# A minibinder against an Allobaculum HTH domain protein

The surface covered by the binder combines a patch of helices, with exposed tyrosines, and a long loop rich in lysine and tryptophan. It belongs to an HTH domain-containing protein from Allobaculum, and the sequence used may be just one domain of it. The binder was a three-helix design of 75 residues.

Target: MNRNRFSEEQMTALAANPYTKAVFPTTIKFTDEFKAEFLRLYNQGCFPREIFVKLGYDPKIIGESRMSNTAYLISQSRKRHVIKEMKWPDWKAKSGHCAKSSIR

Starting binder: SEYSMYYMLDLFLRYLAYMSQKQANEFVNLIVEKIKNASREDRIFAYETMIRIAEDNGKKKIARRAKRLLKKVLA

Predicted complex (target, then binder):
């Protein structure tokens, strides 16, 4: 089942974003620049939905599951090459939330 | 409450590698409680996501638990 098929109008809107490499009715492909900037923001603690918004995408068009899957796939590809062991942080703390303060 | 299941799945993605077995099981309990009234499709998505995250991090017991949860939803 296609979870989130794009209409032609939606595909046109998605294709206009310079971070979009290609768009198809059931799939969007992102540029390497998107993936690099996504990962940078993700490592700062930004939630995937917030990253998509910052990079010019409408979450209603992309969909929550696709945004979650994008974070997984981008994180997985980076983990395969370099994985840094870290101690358990305080995950209940929310002060590291994505950056309202990224404007400098 | 204010936390979506997607927020909790992202925390799972980020932090499972650093959790003890006990901490991981407690976090899975939190996710199960969060999604108990979610749609069938959302529960399938959550458990599939948890399985692949757990497998990627070598958390075999957690992956088996998530697979049992998924099997119950698919039944």
């Amino acid at each position: 089942m296609n979870r989130n098929r794009f209409s032609e109008e939606q595909m046109t809107a998605l294709a206009a974003n310079p971070y979009t490499k290609a768009v198809f009715p059931t799939t969007i492909k992102f540029t390497d620049e998107f993936k690099a900037e996504f990962l940078r923001l993700y490592n700062q603690g930004c939630f995937p939905r917030e990253i998509f918004v910052k990079l010019g995408y409408d979450p209603k068009i992309i969909g929550e599951s696709r945004m979650s899957n994008t974070a997984y796939l981008i994180s997985q590809s980076r983990k395969r090459h370099v994985i840094k062991e870290m101690k358990w942080p305080d995950w209940k703390a929310k002060s590291g939330h994505c950056a309202k303060s990224s404007i400098r | 409450s204010e936390y979506s299941m997607y927020y909790m799945l992202d925390l799972f993605l980020r932090y499972l590698a650093y959790m003890s077995q006990k901490q991981a099981n407690e976090f899975v309990n939190l996710i199960v409680e969060k999604i108990k009234n979610a749609s069938r499709e959302d529960r399938i998505f959550a458990y599939e996501t948890m399985i692949r995250i757990a497998e990627d991090n070598g958390k075999k017991k957690i992956a088996r638990r998530a697979k049992r949860l998924l099997k119950k939803v698919l039944a």

Structures and outcomes alike were computed, and none was measured. Each mutant was made from the current lead and compared with it. Residues belong to the binder unless marked as the target's.

## Helix 1 and the target's long loop

Y6F/Y18A changed two helix 1 tyrosines: Y6 lay against target E64, while Y18 touched target M86 and hydrogen-bonded to the backbone of target K84. Predicted affinity rose, and the mutant became the lead. F6 reached target E64 and S65, A18 touched target K84, and R14 and Y15 gained target I83. A smaller residue 18 may have let the loop settle closer, though neither mutation was tested alone.

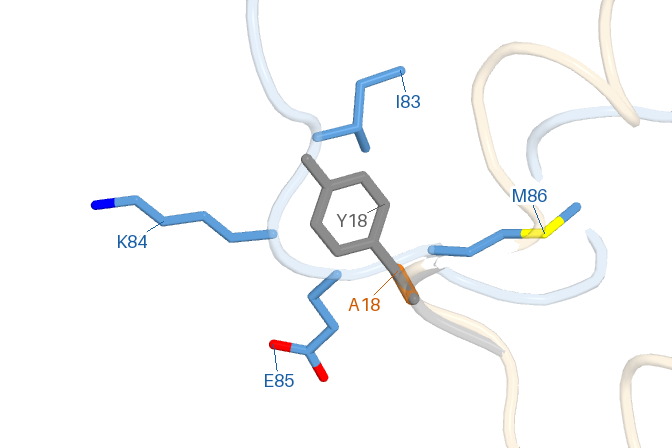
Y18A beside target I83 to M86, with the old binder overlaid on the new pose, the old side chain gray, the new one orange and target residues blue. Dashes in these pictures mark polar contacts in a single prediction; a bond that most other predictions lack is treated as absent in the text.

Y15L/F27D replaced two aromatics: Y15 rested on target I83 and M86, and F27, in helix 2, on target M86, W88 and W91. Predicted affinity fell steeply, and the binder could not be placed reliably. Shrinking one residue and charging the other probably disrupted a hydrophobic cluster.

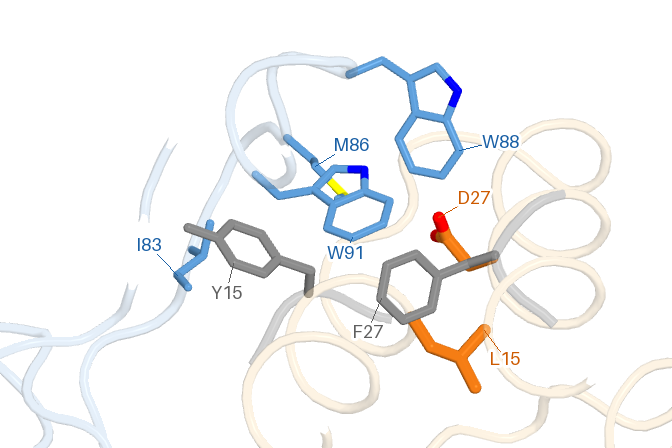
Y15L/F27D overlaid on the earlier pose, with target I83, M86, W88 and W91.

Y7E replaced a ring that touched target F47 and S95. Predicted affinity rose, and E7 was carried forward. The glutamate still met target F47, which Y3 now reached too. Its negative charge plausibly suited the lysine-rich loop, although no salt bridge appeared in this model.

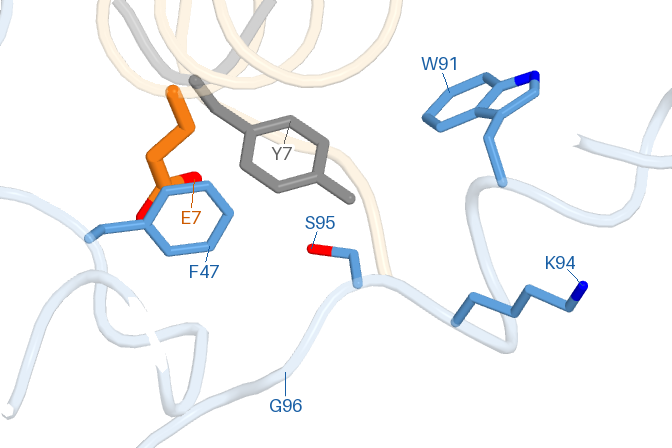
Y7E near target F47, K94 and S95.

L16A/A18H paired a position with no stable target contact and one lying against target I83 and E85. Predicted affinity held level, so the lead stayed. A16 remained off the interface and H18 only grazed target V82, suggesting some latitude at both sites.

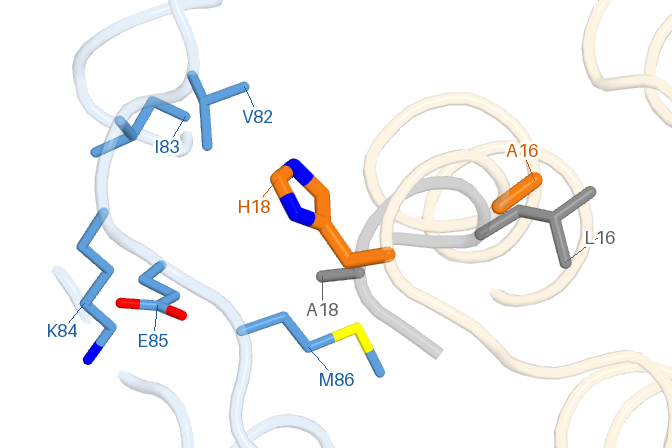
L16A/A18H with target V82 to M86.

E7L put a hydrophobic side chain where glutamate met target F47. Predicted affinity fell sharply. L7 touched target F47 and S95, much as tyrosine had, while Y3 lost target F47 and D56 lost a hydrogen bond to target Q76. Charge seemed to matter more here than hydrophobic surface.

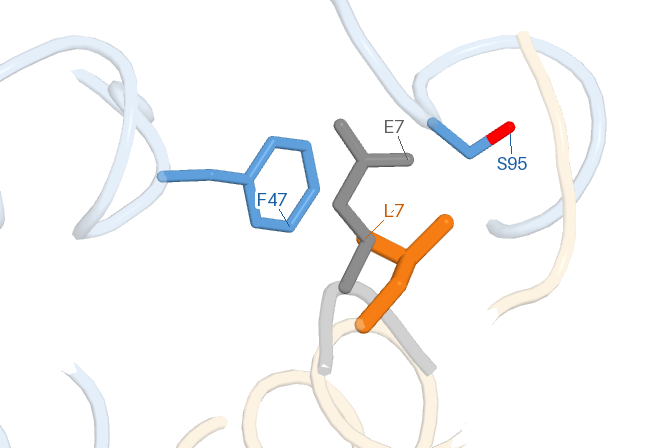
E7L with target F47 and S95.

## The face around target Y72

In L11M/D56N, the original leucine touched target F47 and W91, and the helix 3 aspartate lay against target Y72, hydrogen-bonding to it and to target Q76. Predicted affinity was essentially unchanged, and neither mutation was kept. M11 preserved the leucine's contacts, while N56 retained only the bond to target Q76. The link from D56 to target Y72 may have been dispensable.

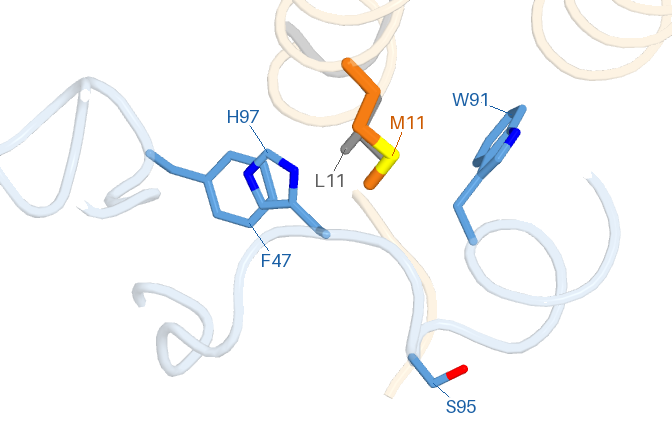
L11M with target F47 and W91.

R52K altered an arginine that leaned on target Y72 and hydrogen-bonded to target N69. There was no clear change in predicted affinity, and the lead stood. K52 kept the ring contact without the hydrogen bond, and E41 gained a salt bridge to target R3, which may have compensated.

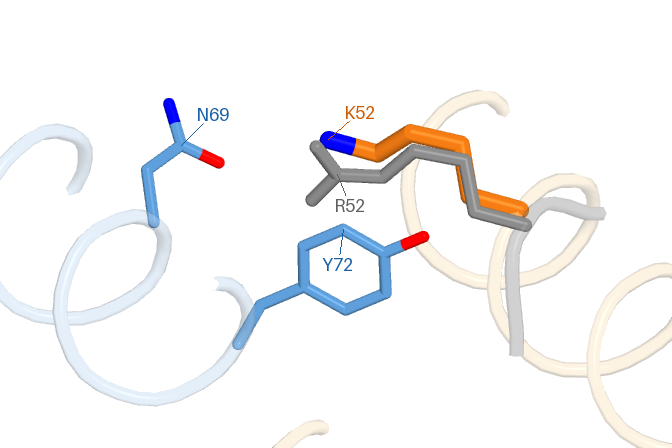
R52K with target N69 and Y72.

F6L/L13V shrank F6, next to target E64, and L13, which touched target Y72 and made a backbone hydrogen bond to target R80. A large fall in predicted affinity followed. L6 met target S68 instead, and V13 kept only target Y72. The smaller side chains may have fitted the helical face less well, despite a new salt bridge from E7 to target K94.

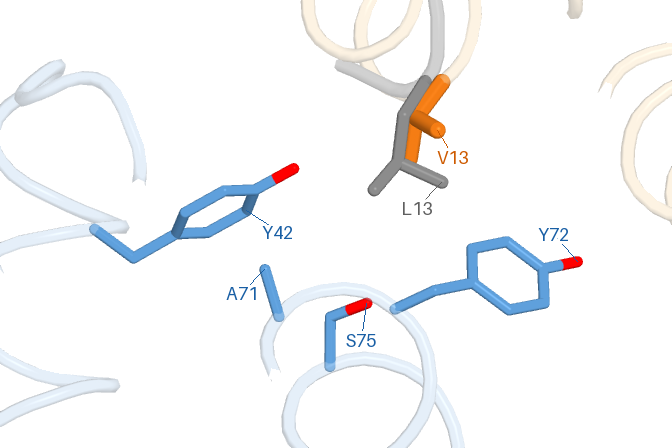
L13V with target Y42, A71, Y72 and S75.

L13I changed only the shape of that leucine against target Y72. Predicted affinity fell. I13 still touched the ring, but the bond to target R80 was absent. Isoleucine and valine both branch close to the backbone, which probably suited this helical position less well than leucine did.

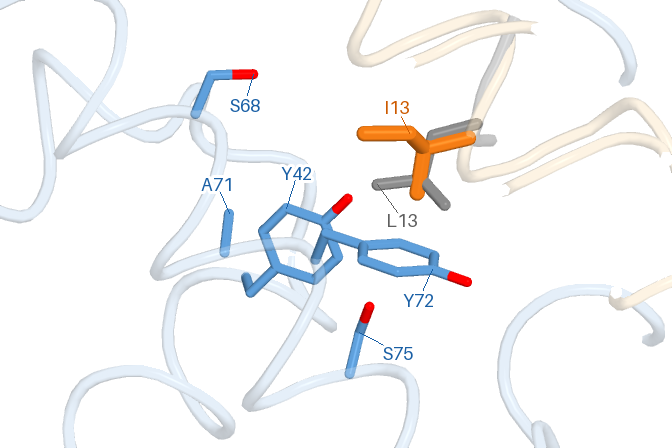
L13I with target Y42, A71, Y72 and S75.

## Target W88, Y42 and their surroundings

E26K/E41K reversed two charges: E26 brushed target W88, and E41 had no lasting partner. Predicted affinity stayed about the same, as did the lead. K26 lay against target W88 and K41 skimmed target N4, so these peripheral sites appeared to tolerate either charge.

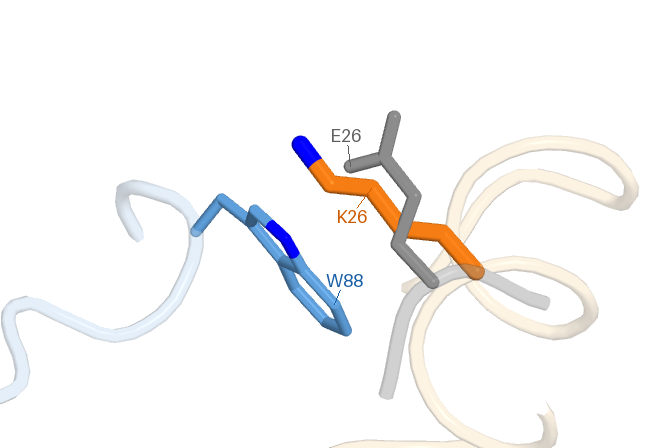
E26K with target W88.

R14Y/E41Y changed the same free glutamate along with R14, which touched target Y42 and G45 and hydrogen-bonded to the backbone of target Y42 and C46. Predicted affinity fell a long way, and no dependable pose emerged. Tyrosine cannot reproduce arginine's spread of hydrogen-bond donors, making R14Y the likelier cause, although it was not isolated.

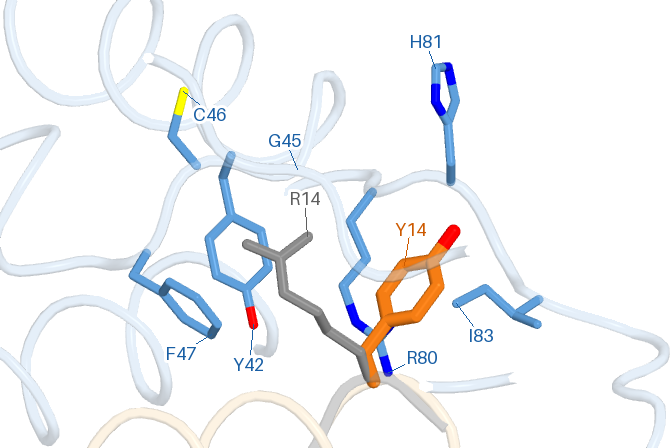
R14Y overlaid on the earlier pose, with target Y42, G45, C46 and F47.

D10E/A17G lengthened an aspartate that hydrogen-bonded to target Y42 and nestled against target Y42, F47 and P48, and trimmed an alanine with no regular target contact. The mutant's predicted affinity fell. E10 kept all of the aspartate's partners, so the contacts offered little explanation. Glycine may have weakened helix 1, or the longer acid may have been strained.

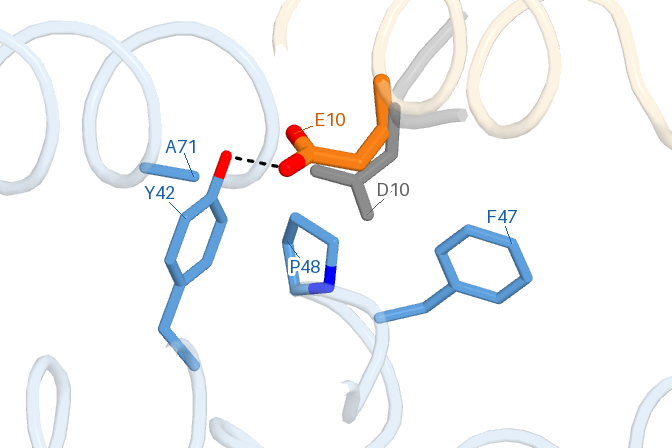
D10E with target Y42, F47 and P48.

Y15A/F45K removed the ring touching target I83 and M86 and the helix 3 ring covering target S65, S68 and N69. Predicted affinity fell heavily. A15 kept only target M86, and K45 only target S65. Lost surface at either site, or both, was a plausible cause.

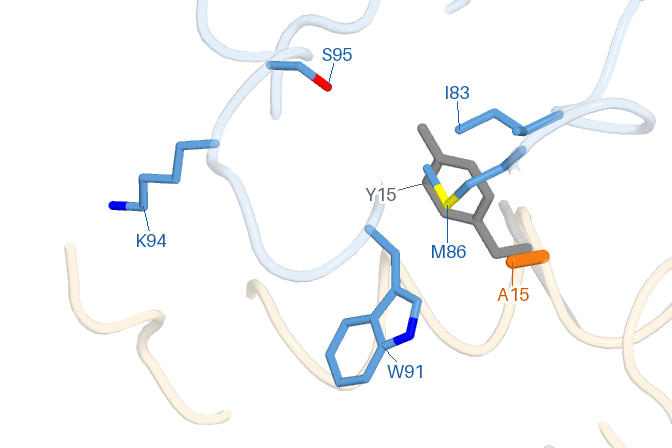
Y15A with target I83, M86 and W91.

## The binder's N-terminus and the loop around target W91

E2A/L30R changed an N-terminal glutamate with no consistent contact and a helix 2 leucine resting on target W91. Predicted affinity rose, giving a new lead. A2 touched target A93 and made a backbone-to-backbone hydrogen bond with target W91, while R30 stayed against that tryptophan. Y3 gained target P89 and a hydrogen bond to target H97, and E7 formed a salt bridge with target K94. The N-terminus seemed to engage the loop more closely, but the credit could not be divided between the mutations.

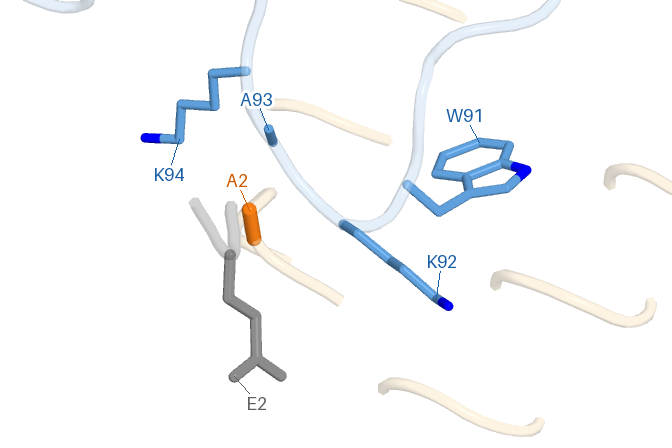
E2A with target W91 to K94.

M19L altered the methionine just after helix 1, which touched target M86. Predicted affinity fell. L19 met target W88 instead, while L13 lost its bond to target R80 and Q23 lost target M86. The flexible, unbranched methionine may have accommodated the loop better.

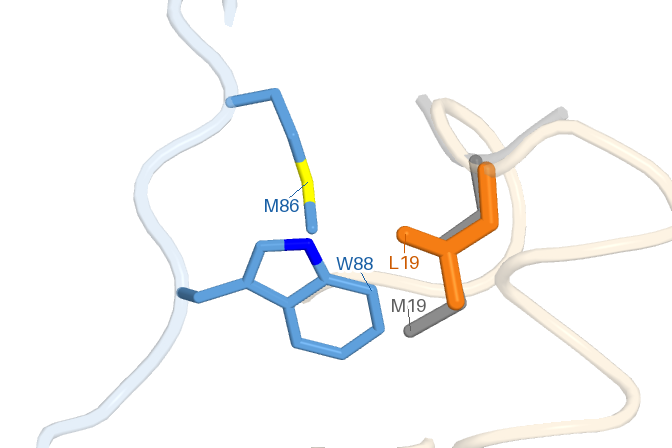
M19L with target M86 and W88.

Y15E put an acid in place of the ring lying on target I83, M86 and K87. Here predicted affinity fell. The binder shifted, E15 kept only target M86, and A2 and Y3 lost their hydrogen bonds to the loop. Together with the leucine and alanine mutants, this suggested that position 15 needed a large ring.

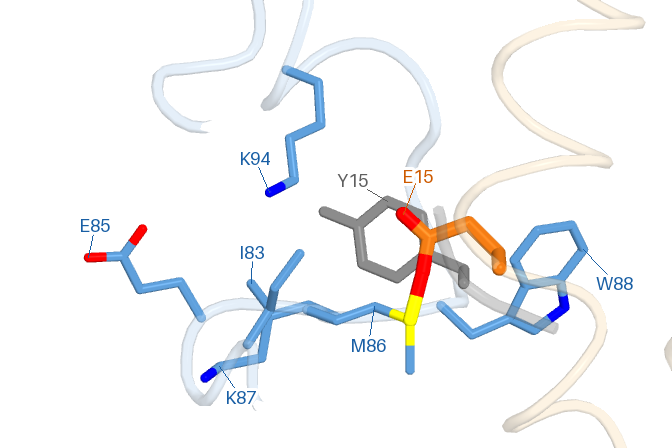
Y15E with target I83, M86 and K87.

Y3F/E7K changed two neighbors. Y3 touched target F47, P89, W91, K94 and H97, hydrogen-bonding to the last, and E7 touched target F47 and paired with target K94. The fall in predicted affinity was severe, leaving the binder's placement uncertain. K7 would be expected to repel target K94, and F3 lacked the hydroxyl, so either could have contributed.

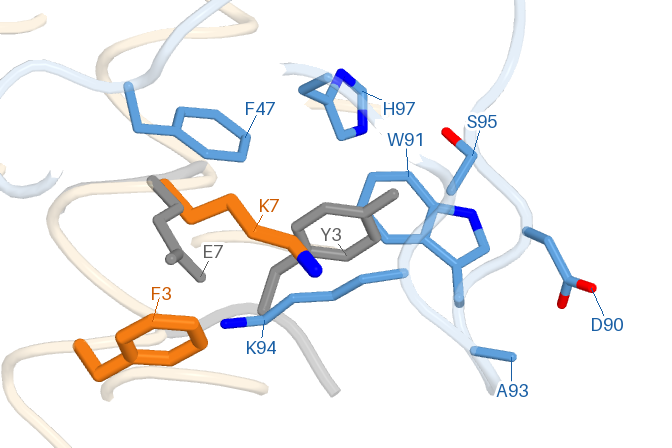
Y3F/E7K overlaid on the earlier pose, with target F47, W91, K94 and H97.

F27M/I53T replaced the ring among target M86, W88 and W91 and the isoleucine against target Y72. Predicted affinity fell. M27 kept the tryptophans but lost target M86, and T53 hardly reached target Y72. Both patches probably lost some hydrophobic fit.

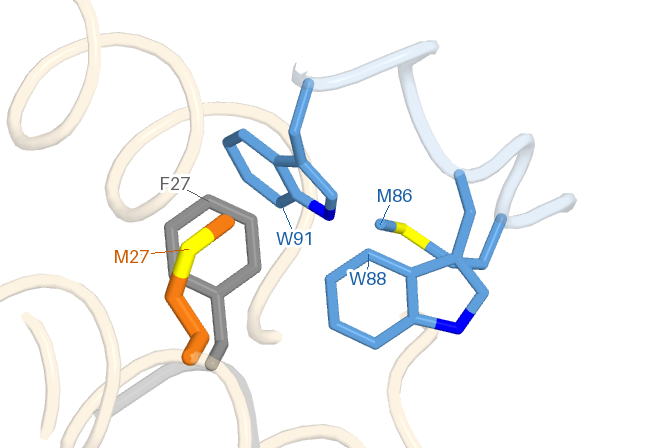
F27M with target M86, W88 and W91.

## What the target wants from a binder

The best design carried E2A/Y6F/Y7E/Y18A/L30R. Its predicted affinity was far above that of the start, and its interface was modelled with confidence.

Final binder: SAYSMFEMLDLFLRYLAAMSQKQANEFVNRIVEKIKNASREDRIFAYETMIRIAEDNGKKKIARRAKRLLKKVLA

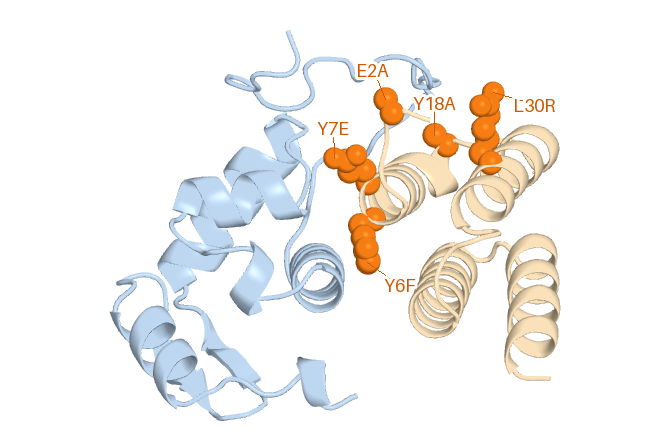
The final complex, with the target pale blue, the binder pale orange and the side chains that differ from the start as orange spheres.

The predictions favored a binder that laid helix 1 between the target's helices and its long loop. The clearest preferences, from single mutations, were glutamate at 7 near target F47 and K94, leucine at 13 against target Y72, tyrosine at 15 over target I83 and M86, and methionine at 19 beside target M86.

Paired mutations gave less certain support for arginine at 14 to bond with the target's backbone, aspartate at 10 by target Y42, aromatics at 3, 6, 27 and 45, and isoleucine at 53. Alanines at 2 and 18 and arginine at 30 each arrived in a favorable pair. Positions 11, 16, 18, 26, 52 and 56 tolerated the alternatives tried in the neutral mutants, and 41 accepted lysine.

The predictions argued against hydrophobic or positive side chains at 7, branching near the backbone at 13, and smaller or charged replacements for the rings facing target M86, W88 and W91.